Reading a Helical Binder Against a DUF86 Domain Surface

The surface considered here is a stretch of helices and short connecting loops on a DUF86 domain-containing protein, of which the sequence below may be only one domain. It mixes greasy patches with a rim of charged side chains, and a small helical protein, the binder, lies across it. DUF stands for "domain of unknown function", the label given to families first recognized by sequence alone.

Target sequence: MSRNVLVYIKDILQNMRDAEQFIQGMTYEQFVADKKTVNAILRSIEVIGEAAKRVPDDVRAQYPQIPWKEMAGMRDKVIHLYFSVDNETVWLVVKERIPSLQPLIEQIVRDLEDQGT

Starting binder: GREERIREQFAMVERAEAILDGLPDSEPVEKARAMAEKARAAIINHPDNEDLVGAFLFPLATRTQHAQRKAAEQ

Structure prediction before any mutation:
């Protein structure tokens, strides 16, 4: 397994953690009013998408429960325009979707470190 | 190939819609259905732009999961 794959997976994980940290302790109303935080989360989502795009198909096939193609699509500039006018979807991504995926990404990191240490 | 990929993309929308059909009417369900319509339109209008289609499928799955969660809280 290439060291580059581990780097990409760690990038996904770090940006998931960053997005959760940025929103920590906020209500939805505070989130919508805080354009700096919204923009920081959108950038984290974009980086997650870029890193997911770079994960090779043979690795993706080992973790089919992860929505690799959907995550890679989050790098698309058109979808970020949608996110800028749909704060609730961004909120749900960070508050619900990312936490449901994060343990799966953590498992990939453990698996790859066990294989390549 | 291409035809199988597009079929699978539609199947993802159809699976989300089936989940939503099994839930009581609610605002989260209505919003998830609206996202399903956007995802379907993305597939119809841009079938070869896999990144764009995937980008709508991710919010669809997010809103469907949310609607399921809200229904379970009742």
């Amino acid at each position: 397994m290439s060291r580059n794959v581990l780097v990409y997976i760690k990038d996904i994980l770090q940006n998931m953690r960053d997005a959760e940290q940025f929103i920590q302790g906020m209500t939805y109303e505070q989130f919508v009013a805080d354009k700096k935080t919204v923009n920081a989360i959108l950038r984290s989502i974009e980086v997650i998408g870029e890193a997911a795009k770079r994960v090779p198909d043979d690795v993706r096939a080992q973790y089919p429960q992860i929505p690799w193609k959907e995550m890679a699509g989050m790098r698309d500039k058109v979808i970020h325009l949608y996110f800028s006018v749909d704060n609730e979807t961004v909120w749900l991504v960070v508050k619900e979707r990312i936490p449901s995926l994060q343990p799966l990404i953590e498992q990939i990191v453990r698996d790859l470190e066990d294989q390549g240490t | 190939g291409r035809e199988e990929r597009i079929r699978e993309q539609f199947a993802m929308v159809e699976r989300a819609e089936a989940i939503l059909d099994g839930l009581p009417d609610s605002e989260p369900v209505e919003k998830a259905r609206a996202m399903a319509e956007k995802a379907r339109a993305a597939i119809i209008n841009h079938p070869d732009n896999e990144d764009l289609v995937g980008a709508f499928l991710f919010p669809l799955a997010t809103r469907t999961q949310h609607a399921q969660r809200k229904a379970a809280e009742q």

On the target, the covered surface begins near Pro67, runs through the helical segment Lys69 to Arg75 and past Ile79, Tyr82 and Phe83, then continues along a helix that offers Glu88, Thr89, Leu92, Val93, Glu96, Arg97, Ser100 and Leu101. Most of the binder's contacts came from its third helix. There, Phe58 sat among Pro67, Glu70, Met71, Met74, Val93, Arg97 and Leu101 of the target, Phe56 lay against Ile79 and Tyr82, and Arg63 formed salt bridges with Asp86 and Glu88. From the second helix, Lys31 paired with Glu88 and Lys38 rested on Tyr82.

The structures were modelled, and whether each change helped or hurt binding was forecast by computer; no experiment has checked either. Each mutant below carried its change on the current lead, meaning the best design up to that point.

The first mutant changed Gly54 to Asn. This position is on the binder's third helix, where the glycine only grazed the target's Lys69, Glu70 and Gly73. The mutant outperformed the starting design in silico and became the current lead. Asn54 now lay against Lys69 and Glu70, although Pro59 of the binder lost its contact with Thr89. A likely reason is that asparagine offers a polar side chain to a polar, charged spot where glycine had none to offer.

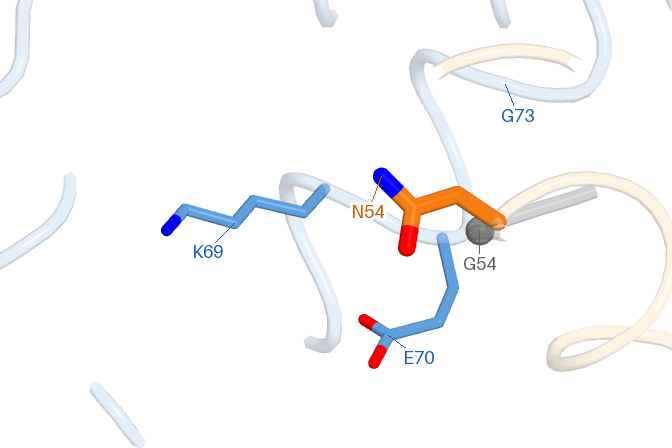
Close-up of the binder's Gly54 to Asn change, with the old residue gray, the new side chain orange, and the target's Lys69, Glu70 and Gly73 blue. Each close-up shows one of several predicted models, with close polar atoms joined by dashes; the description keeps to bonds found in a majority of the models.

The next mutant changed Phe56 to Lys. In the current lead, Phe56 packed against the target's Ile79 and Tyr82. The predicted effect was strongly negative, and the lead stayed as it was. The whole binder shifted in the model: Lys56 did little more than brush His80, and Met12, Asp51 and Leu52 lost contacts with Glu70, Arg75 and Val78 respectively. Phe58 picked up Lys77, Val78 and Thr89 in the new arrangement. Probably a charged, flexible side chain could not replace a greasy ring beside Ile79 and Tyr82.

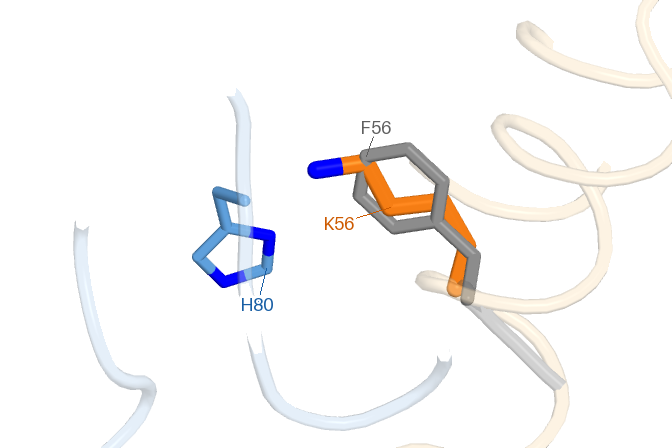
Close-up of the binder's Phe56 to Lys change, with the old binder laid onto the new pose and the target's His80 shown.

Then came Ala61 to Asp. Ala61 sits further along the same helix and just reached the target's Arg97. The mutant performed on a par with the current lead in silico, so the change was not kept. Asp61 did form a salt bridge with Arg97, as opposite charges would suggest. Perhaps the gain was offset by the cost of taking both charged groups out of water.

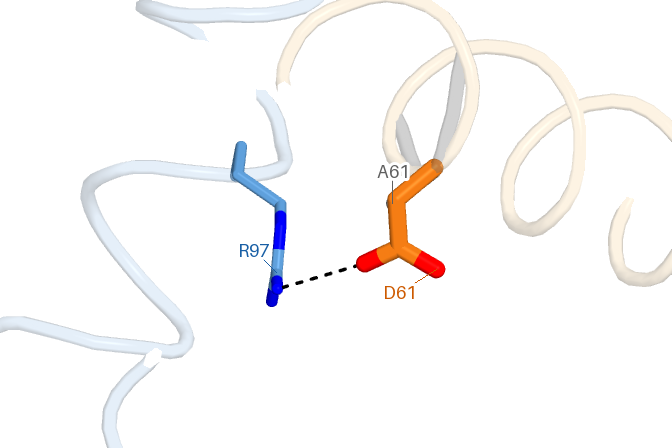
Close-up of the binder's Ala61 to Asp change beside the target's Arg97.

The change after that was His66 to Asn. His66 packed on Leu92 and Glu96 of the target and also hydrogen-bonded to Glu96. The mutant underperformed badly in silico, and the lead was retained. The model settled on no trustworthy arrangement for it, so there are no new contacts to report. Asparagine is polar too, but it is smaller and has no aromatic ring, which may be why it could not fill the histidine's double role.

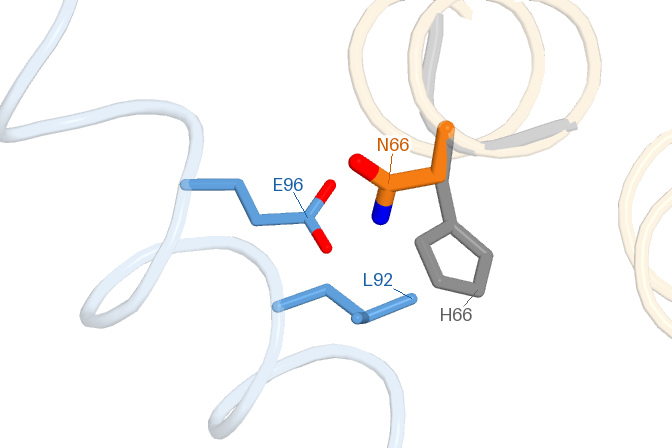
Close-up of the binder's His66 to Asn change, with the variant laid onto the earlier design's pose, near the target's Leu92 and Glu96.

Arg69 to Phe followed. Arg69 lies near the end of the contact region on the third helix, where it made a salt bridge with the target's Glu96. The change was expected to hurt binding severely, and it was dropped. Phe69 still packed on Glu96, but the charge pairing was gone. Elsewhere, Asn54 lost Glu70 and Phe58 lost Pro67. An aromatic ring is probably a poor substitute for a positive charge facing a glutamate.

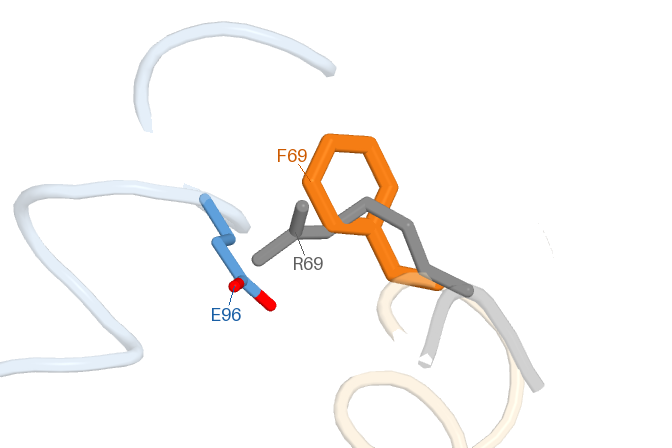
Close-up of the binder's Arg69 to Phe change beside the target's Glu96.

Position 61 was changed again, this time from Ala to Ser, with the alanine still only just reaching Arg97. No real difference from the current lead was predicted, and alanine stayed. Yet the model showed several additions: Ser61 hydrogen-bonded to Arg97, as did Thr62 and the backbone of Phe58, and Pro59 touched Thr89. These contacts do not explain why no benefit was forecast; possibly Arg97 was already well enough engaged for more bonds to add little.

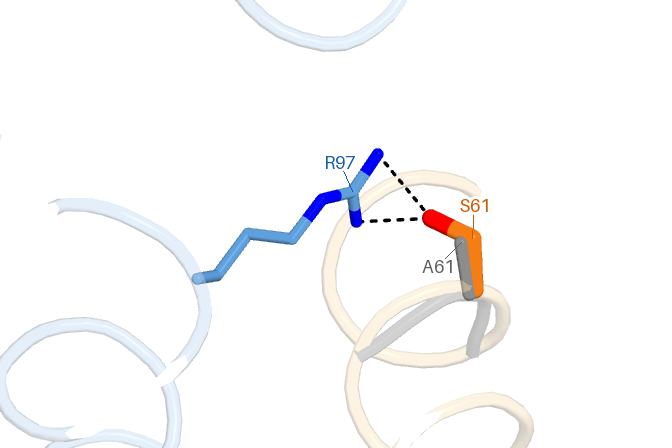
Close-up of the binder's Ala61 to Ser change beside the target's Arg97.

The next mutant carried Leu52 to Val. Leu52 is near the start of the third helix and packed on Asp76 and Val78 of the target. The mutant underperformed the current lead in silico by a clear margin, so leucine was kept. Val52 made only faint contact with the same two residues. Valine is the shorter side chain, and it likely fell short of the surface that leucine had reached.

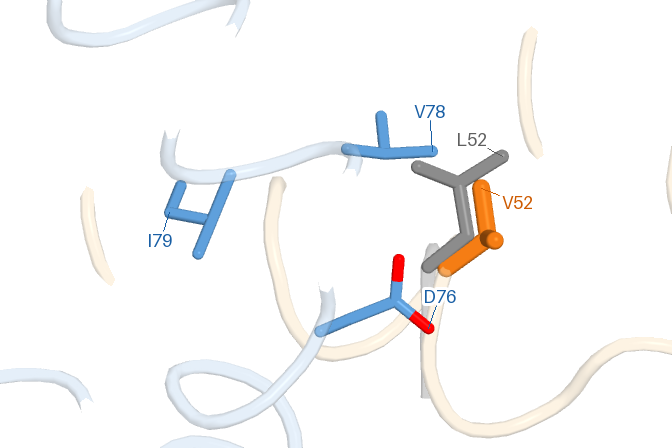
Close-up of the binder's Leu52 to Val change near the target's Asp76, Val78 and Ile79.

Attention now turns to Arg63, which did several jobs at once: salt bridges with the target's Asp86 and Glu88, packing on Glu88, Thr89 and Leu92, and a hydrogen bond to Thr89. In this mutant it was changed to Ala. The predicted effect was negative and large, and arginine remained in the lead. The modelled complex was too uncertain for any new contacts to be read from it. Alanine has almost no side chain, so it probably could supply neither the packing nor the polar contacts.

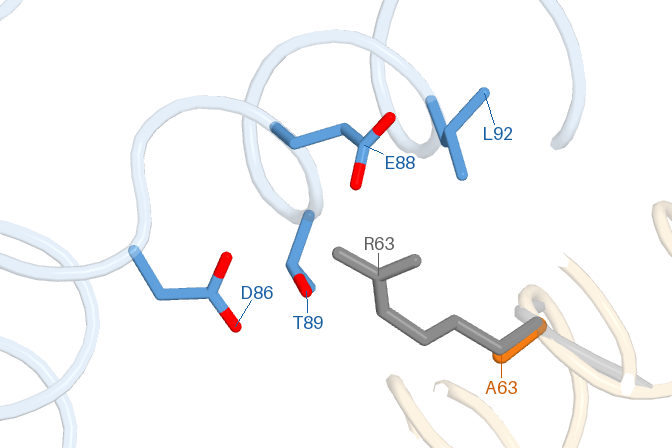
Close-up of the binder's Arg63 to Ala change, with the variant laid onto the earlier design's pose, near the target's Asp86, Glu88, Thr89 and Leu92.

Phe58 to Ile was next. This phenylalanine had the widest set of neighbors in the interface: Pro67, Glu70, Met71, Met74, Val93, Arg97 and Leu101 of the target. In silico the mutant fell far behind the current lead, which did not change. Again no dependable binding arrangement emerged. Isoleucine is greasy but smaller and not aromatic, so it may have left part of this pocket unfilled.

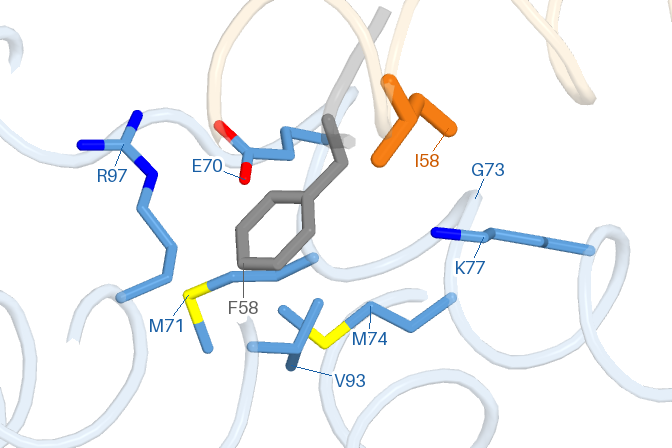
Close-up of the binder's Phe58 to Ile change among the target's Glu70, Met71, Gly73, Met74, Lys77, Val93 and Arg97.

In the following mutant, Arg63 became Tyr, again replacing the residue that bridged to Asp86 and Glu88 and contacted Thr89 and Leu92. The change was expected to hurt a great deal and was not carried forward. Tyr63 kept the hydrogen bond to Thr89 and the packing on Thr89 and Leu92, while Lys31 gained packing on Glu88 and Pro59 touched Thr89. Both of the arginine's salt bridges were lost, which may have contributed, but the contacts alone do not account for so large a drop.

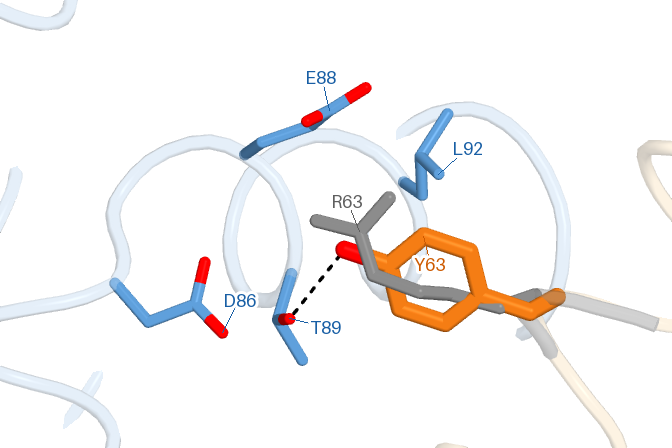
Close-up of the binder's Arg63 to Tyr change near the target's Asp86, Glu88, Thr89 and Leu92.

Gln65 to Asn came next. Gln65 hydrogen-bonded to the target's Arg97. The mutant was predicted to be far worse than the current lead, and glutamine stayed. No reliable placement came out of the modelling, so the fate of that bond cannot be read directly. Asparagine carries the same amide group on a shorter side chain, and the likeliest explanation is one of reach.

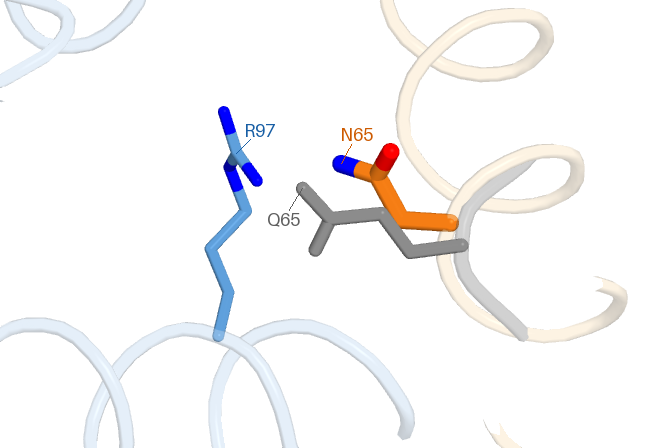
Close-up of the binder's Gln65 to Asn change beside the target's Arg97.

Position 63 was then changed from Arg to Ser, with the same salt bridges, packing and hydrogen bond at stake. The mutant underperformed heavily in silico, leaving the lead in place. Its binding arrangement was not modelled with any confidence. Serine can hydrogen-bond, but it is small and uncharged, and so probably could not span the area arginine had covered.

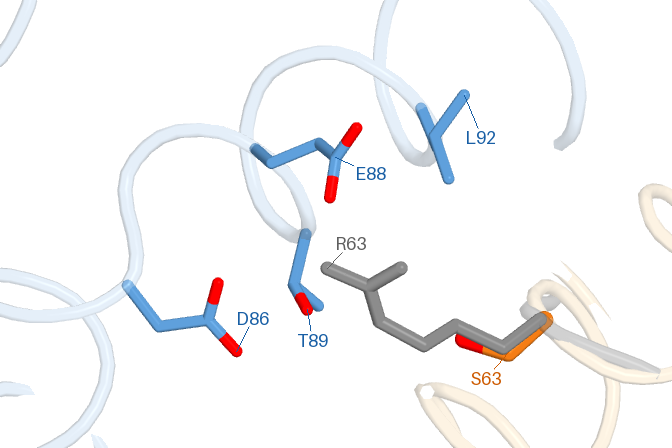
Close-up of the binder's Arg63 to Ser change, with the variant laid onto the earlier design's pose, near the target's Asp86, Glu88, Thr89 and Leu92.

Phe56, which rested on Ile79 and Tyr82 of the target, was next changed to Leu. The predicted effect was negative, though less so than with lysine at this position, and phenylalanine was retained. Leu56 still packed on Tyr82 but no longer on Ile79. The smaller side chain probably covered less of the greasy surface.

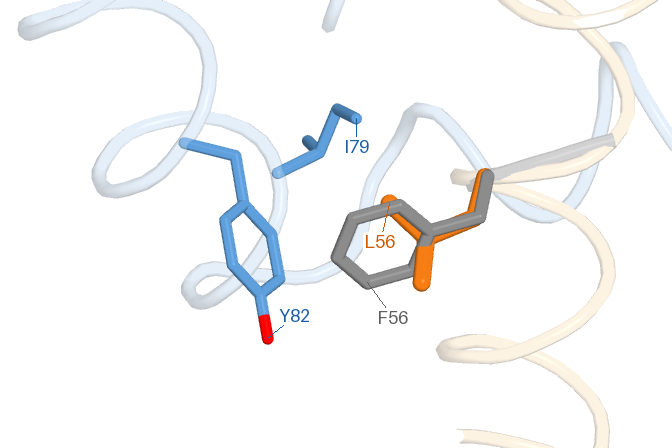
Close-up of the binder's Phe56 to Leu change near the target's Ile79 and Tyr82.

Arg63 was also changed to Leu, removing the charge but keeping a fairly large, greasy side chain. The prediction put this mutant level with the current lead, so there was no reason to replace the arginine. Leu63 itself scarcely met Thr89 and Leu92. Around it, Lys31 gained a salt bridge with Asp86 and packing on Glu88, and the side chain of Asn54 hydrogen-bonded to the backbone of Lys69. These neighbors may have made up for the arginine's lost contacts, in which case losing its charge need not be ruinous in itself.

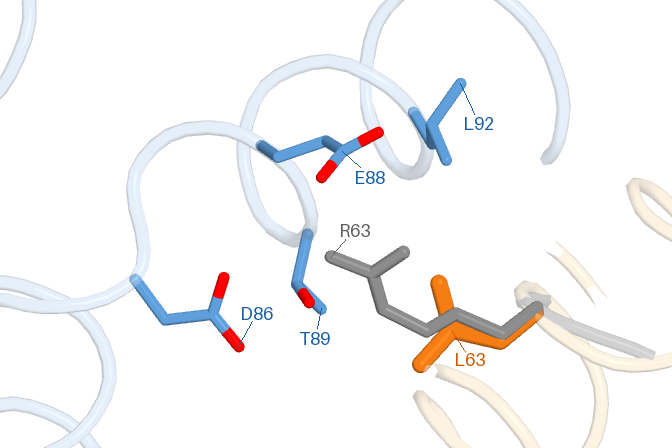
Close-up of the binder's Arg63 to Leu change near the target's Asp86, Glu88, Thr89 and Leu92.

Another mutant changed Ala55 to Tyr. Ala55 sits close against the target, packing on Gly73 and Ile79. The mutant underperformed in silico by a wide margin and was set aside. On paper Tyr55 gained a good deal: packing on Val78, Ile79, Tyr82 and Phe83, and a hydrogen bond to the backbone of Phe83. Asn54 also bonded to the backbone of Lys69, and Pro59 met Thr89. But Leu52 lost Val78 and Phe56 lost Ile79, so the bulky ring probably crowded out its neighbors.

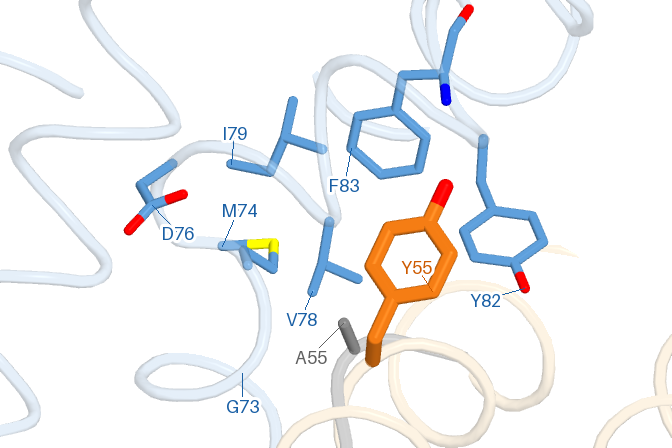
Close-up of the binder's Ala55 to Tyr change among the target's Gly73, Met74, Asp76, Val78, Ile79, Tyr82 and Phe83.

Arg63 to Lys kept the positive charge at the position that had faced Asp86 and Glu88 and packed along Thr89 and Leu92. The change was expected to hurt badly, and the lead kept its arginine. The model gave no firm picture of where Lys63 would go. Charge alone was apparently not enough; lysine lacks arginine's broad, flat end group, which may matter here.

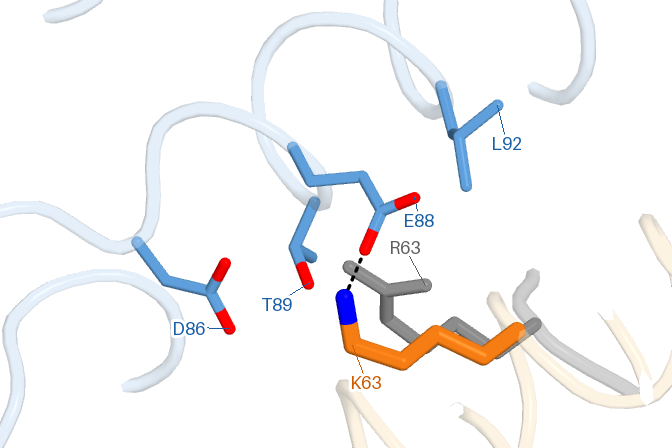
Close-up of the binder's Arg63 to Lys change near the target's Asp86, Glu88, Thr89 and Leu92.

Ala55, the small residue against Gly73 and Ile79, was then changed to Met. The mutant was predicted to be worse than the current lead, though not as sharply as the tyrosine version, and alanine stayed. Met55 packed on Val78, Ile79 and Tyr82, while Leu52 again lost Val78 and Phe56 again lost Ile79. Size is the plausible culprit here too: the larger residue seems to have taken contacts over from its neighbors.

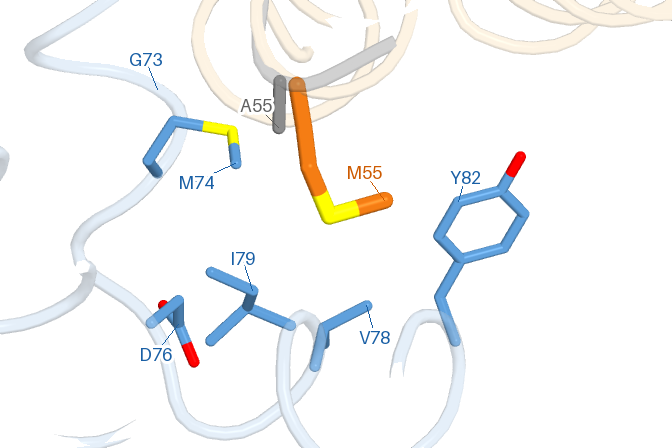
Close-up of the binder's Ala55 to Met change among the target's Gly73, Met74, Asp76, Val78, Ile79 and Tyr82.

The next change was Pro59 to Phe. In the current lead, Pro59 packed only on the target's Phe83. This mutant outperformed the lead in silico and replaced it. Phe59 packed on Ile79, Tyr82, Phe83 and Thr89. In addition, Met35 reached Tyr82, Asp51 packed on Gly73, and Asn54 hydrogen-bonded to the backbone of Lys69, while Arg63 lost its packing on Thr89. A large aromatic side chain probably suits this greasy, partly aromatic patch better than compact proline.

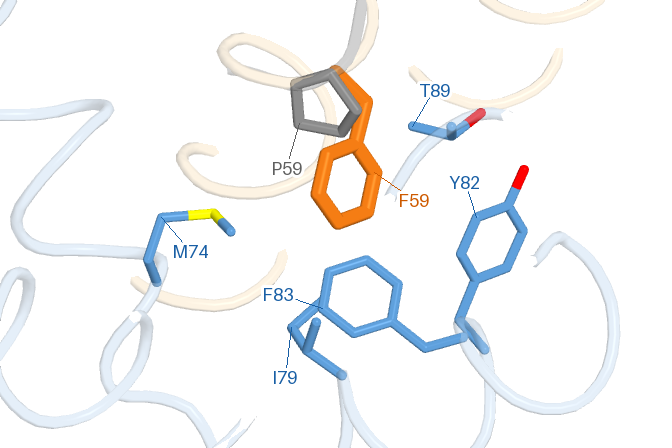
Close-up of the binder's Pro59 to Phe change among the target's Met74, Ile79, Tyr82, Phe83 and Thr89.

With Phe59 in place, Phe56 to Leu was tried once more. In this new lead, Phe56 packed on Tyr82 alone. This time the predicted effect was neutral, and the lead kept its phenylalanine. Leu56 also packed on Tyr82, and Asp51 came near Asp76 of the target, a pairing of like charges that is unlikely to help. Since Phe59 already covered Ile79, residue 56 probably had less to lose by shrinking.

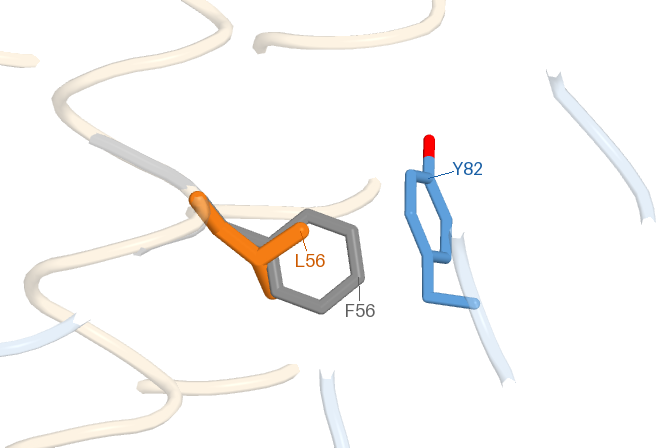
Close-up of the binder's Phe56 to Leu change, made alongside Phe59, near the target's Tyr82.

The best design overall was therefore the one carrying Gly54 to Asn and Pro59 to Phe, and it was predicted to be far better than the starting design.

Final binder: GREERIREQFAMVERAEAILDGLPDSEPVEKARAMAEKARAAIINHPDNEDLVNAFLFFLATRTQHAQRKAAEQ

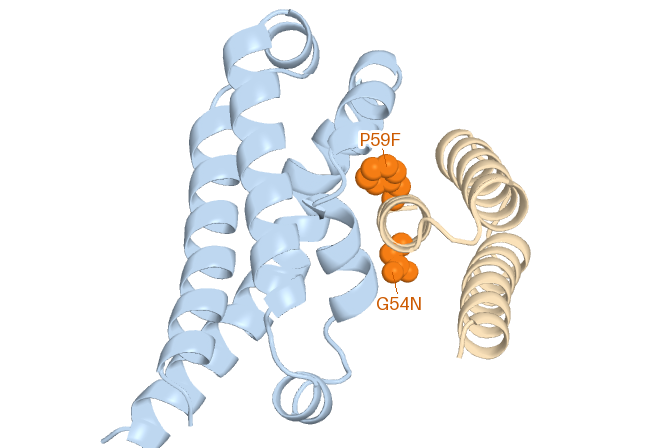
The whole final complex, with the target in pale blue, the binder in pale orange, and the side chains that differ from the starting design as orange spheres.

What, then, does this target want from a binder? The predictions favor a third helix that lays greasy side chains over the middle of the site and holds the charged rim with well-fitted polar ones. Position 58 appears to need a large aromatic residue among Met71, Met74, Val93 and Leu101, since isoleucine fared badly. Position 59 favors phenylalanine over proline, against Ile79, Tyr82 and Phe83. Position 56 should stay greasy and avoid lysine; phenylalanine was preferred to leucine beside Pro59, but the two were equivalent beside Phe59. Leucine is favored over valine at 52, and a small residue at 55, where both methionine and tyrosine displaced their neighbors' contacts.

Among the polar positions, asparagine at 54 is favored over glycine near Lys69 and Glu70. Arginine is the safest choice at 63, facing Asp86 and Glu88: alanine, serine, lysine and tyrosine were all predicted to be much worse, and only leucine kept pace, so neither charge nor size explains the position alone. Arg69 and His66 both serve Glu96, and their replacements, phenylalanine and asparagine, are best avoided. Gln65 should not be shortened to asparagine; its partner was Arg97 in the earlier lead and Ser100 in the final model. Position 61 is tolerant, with alanine, serine and aspartate predicted to be equivalent, so a new bond to Arg97 there is no promise of stronger binding.

The wider lesson is that added contacts did not guarantee a better prediction. Tyrosine at 55 gained many and still fell far behind, whereas phenylalanine at 59 widened its own reach and left most of its neighbors' contacts in place. For this surface, the predictions favor filling the greasy center without crowding it, and matching the charged rim with side chains of the right length and shape as well as the right charge.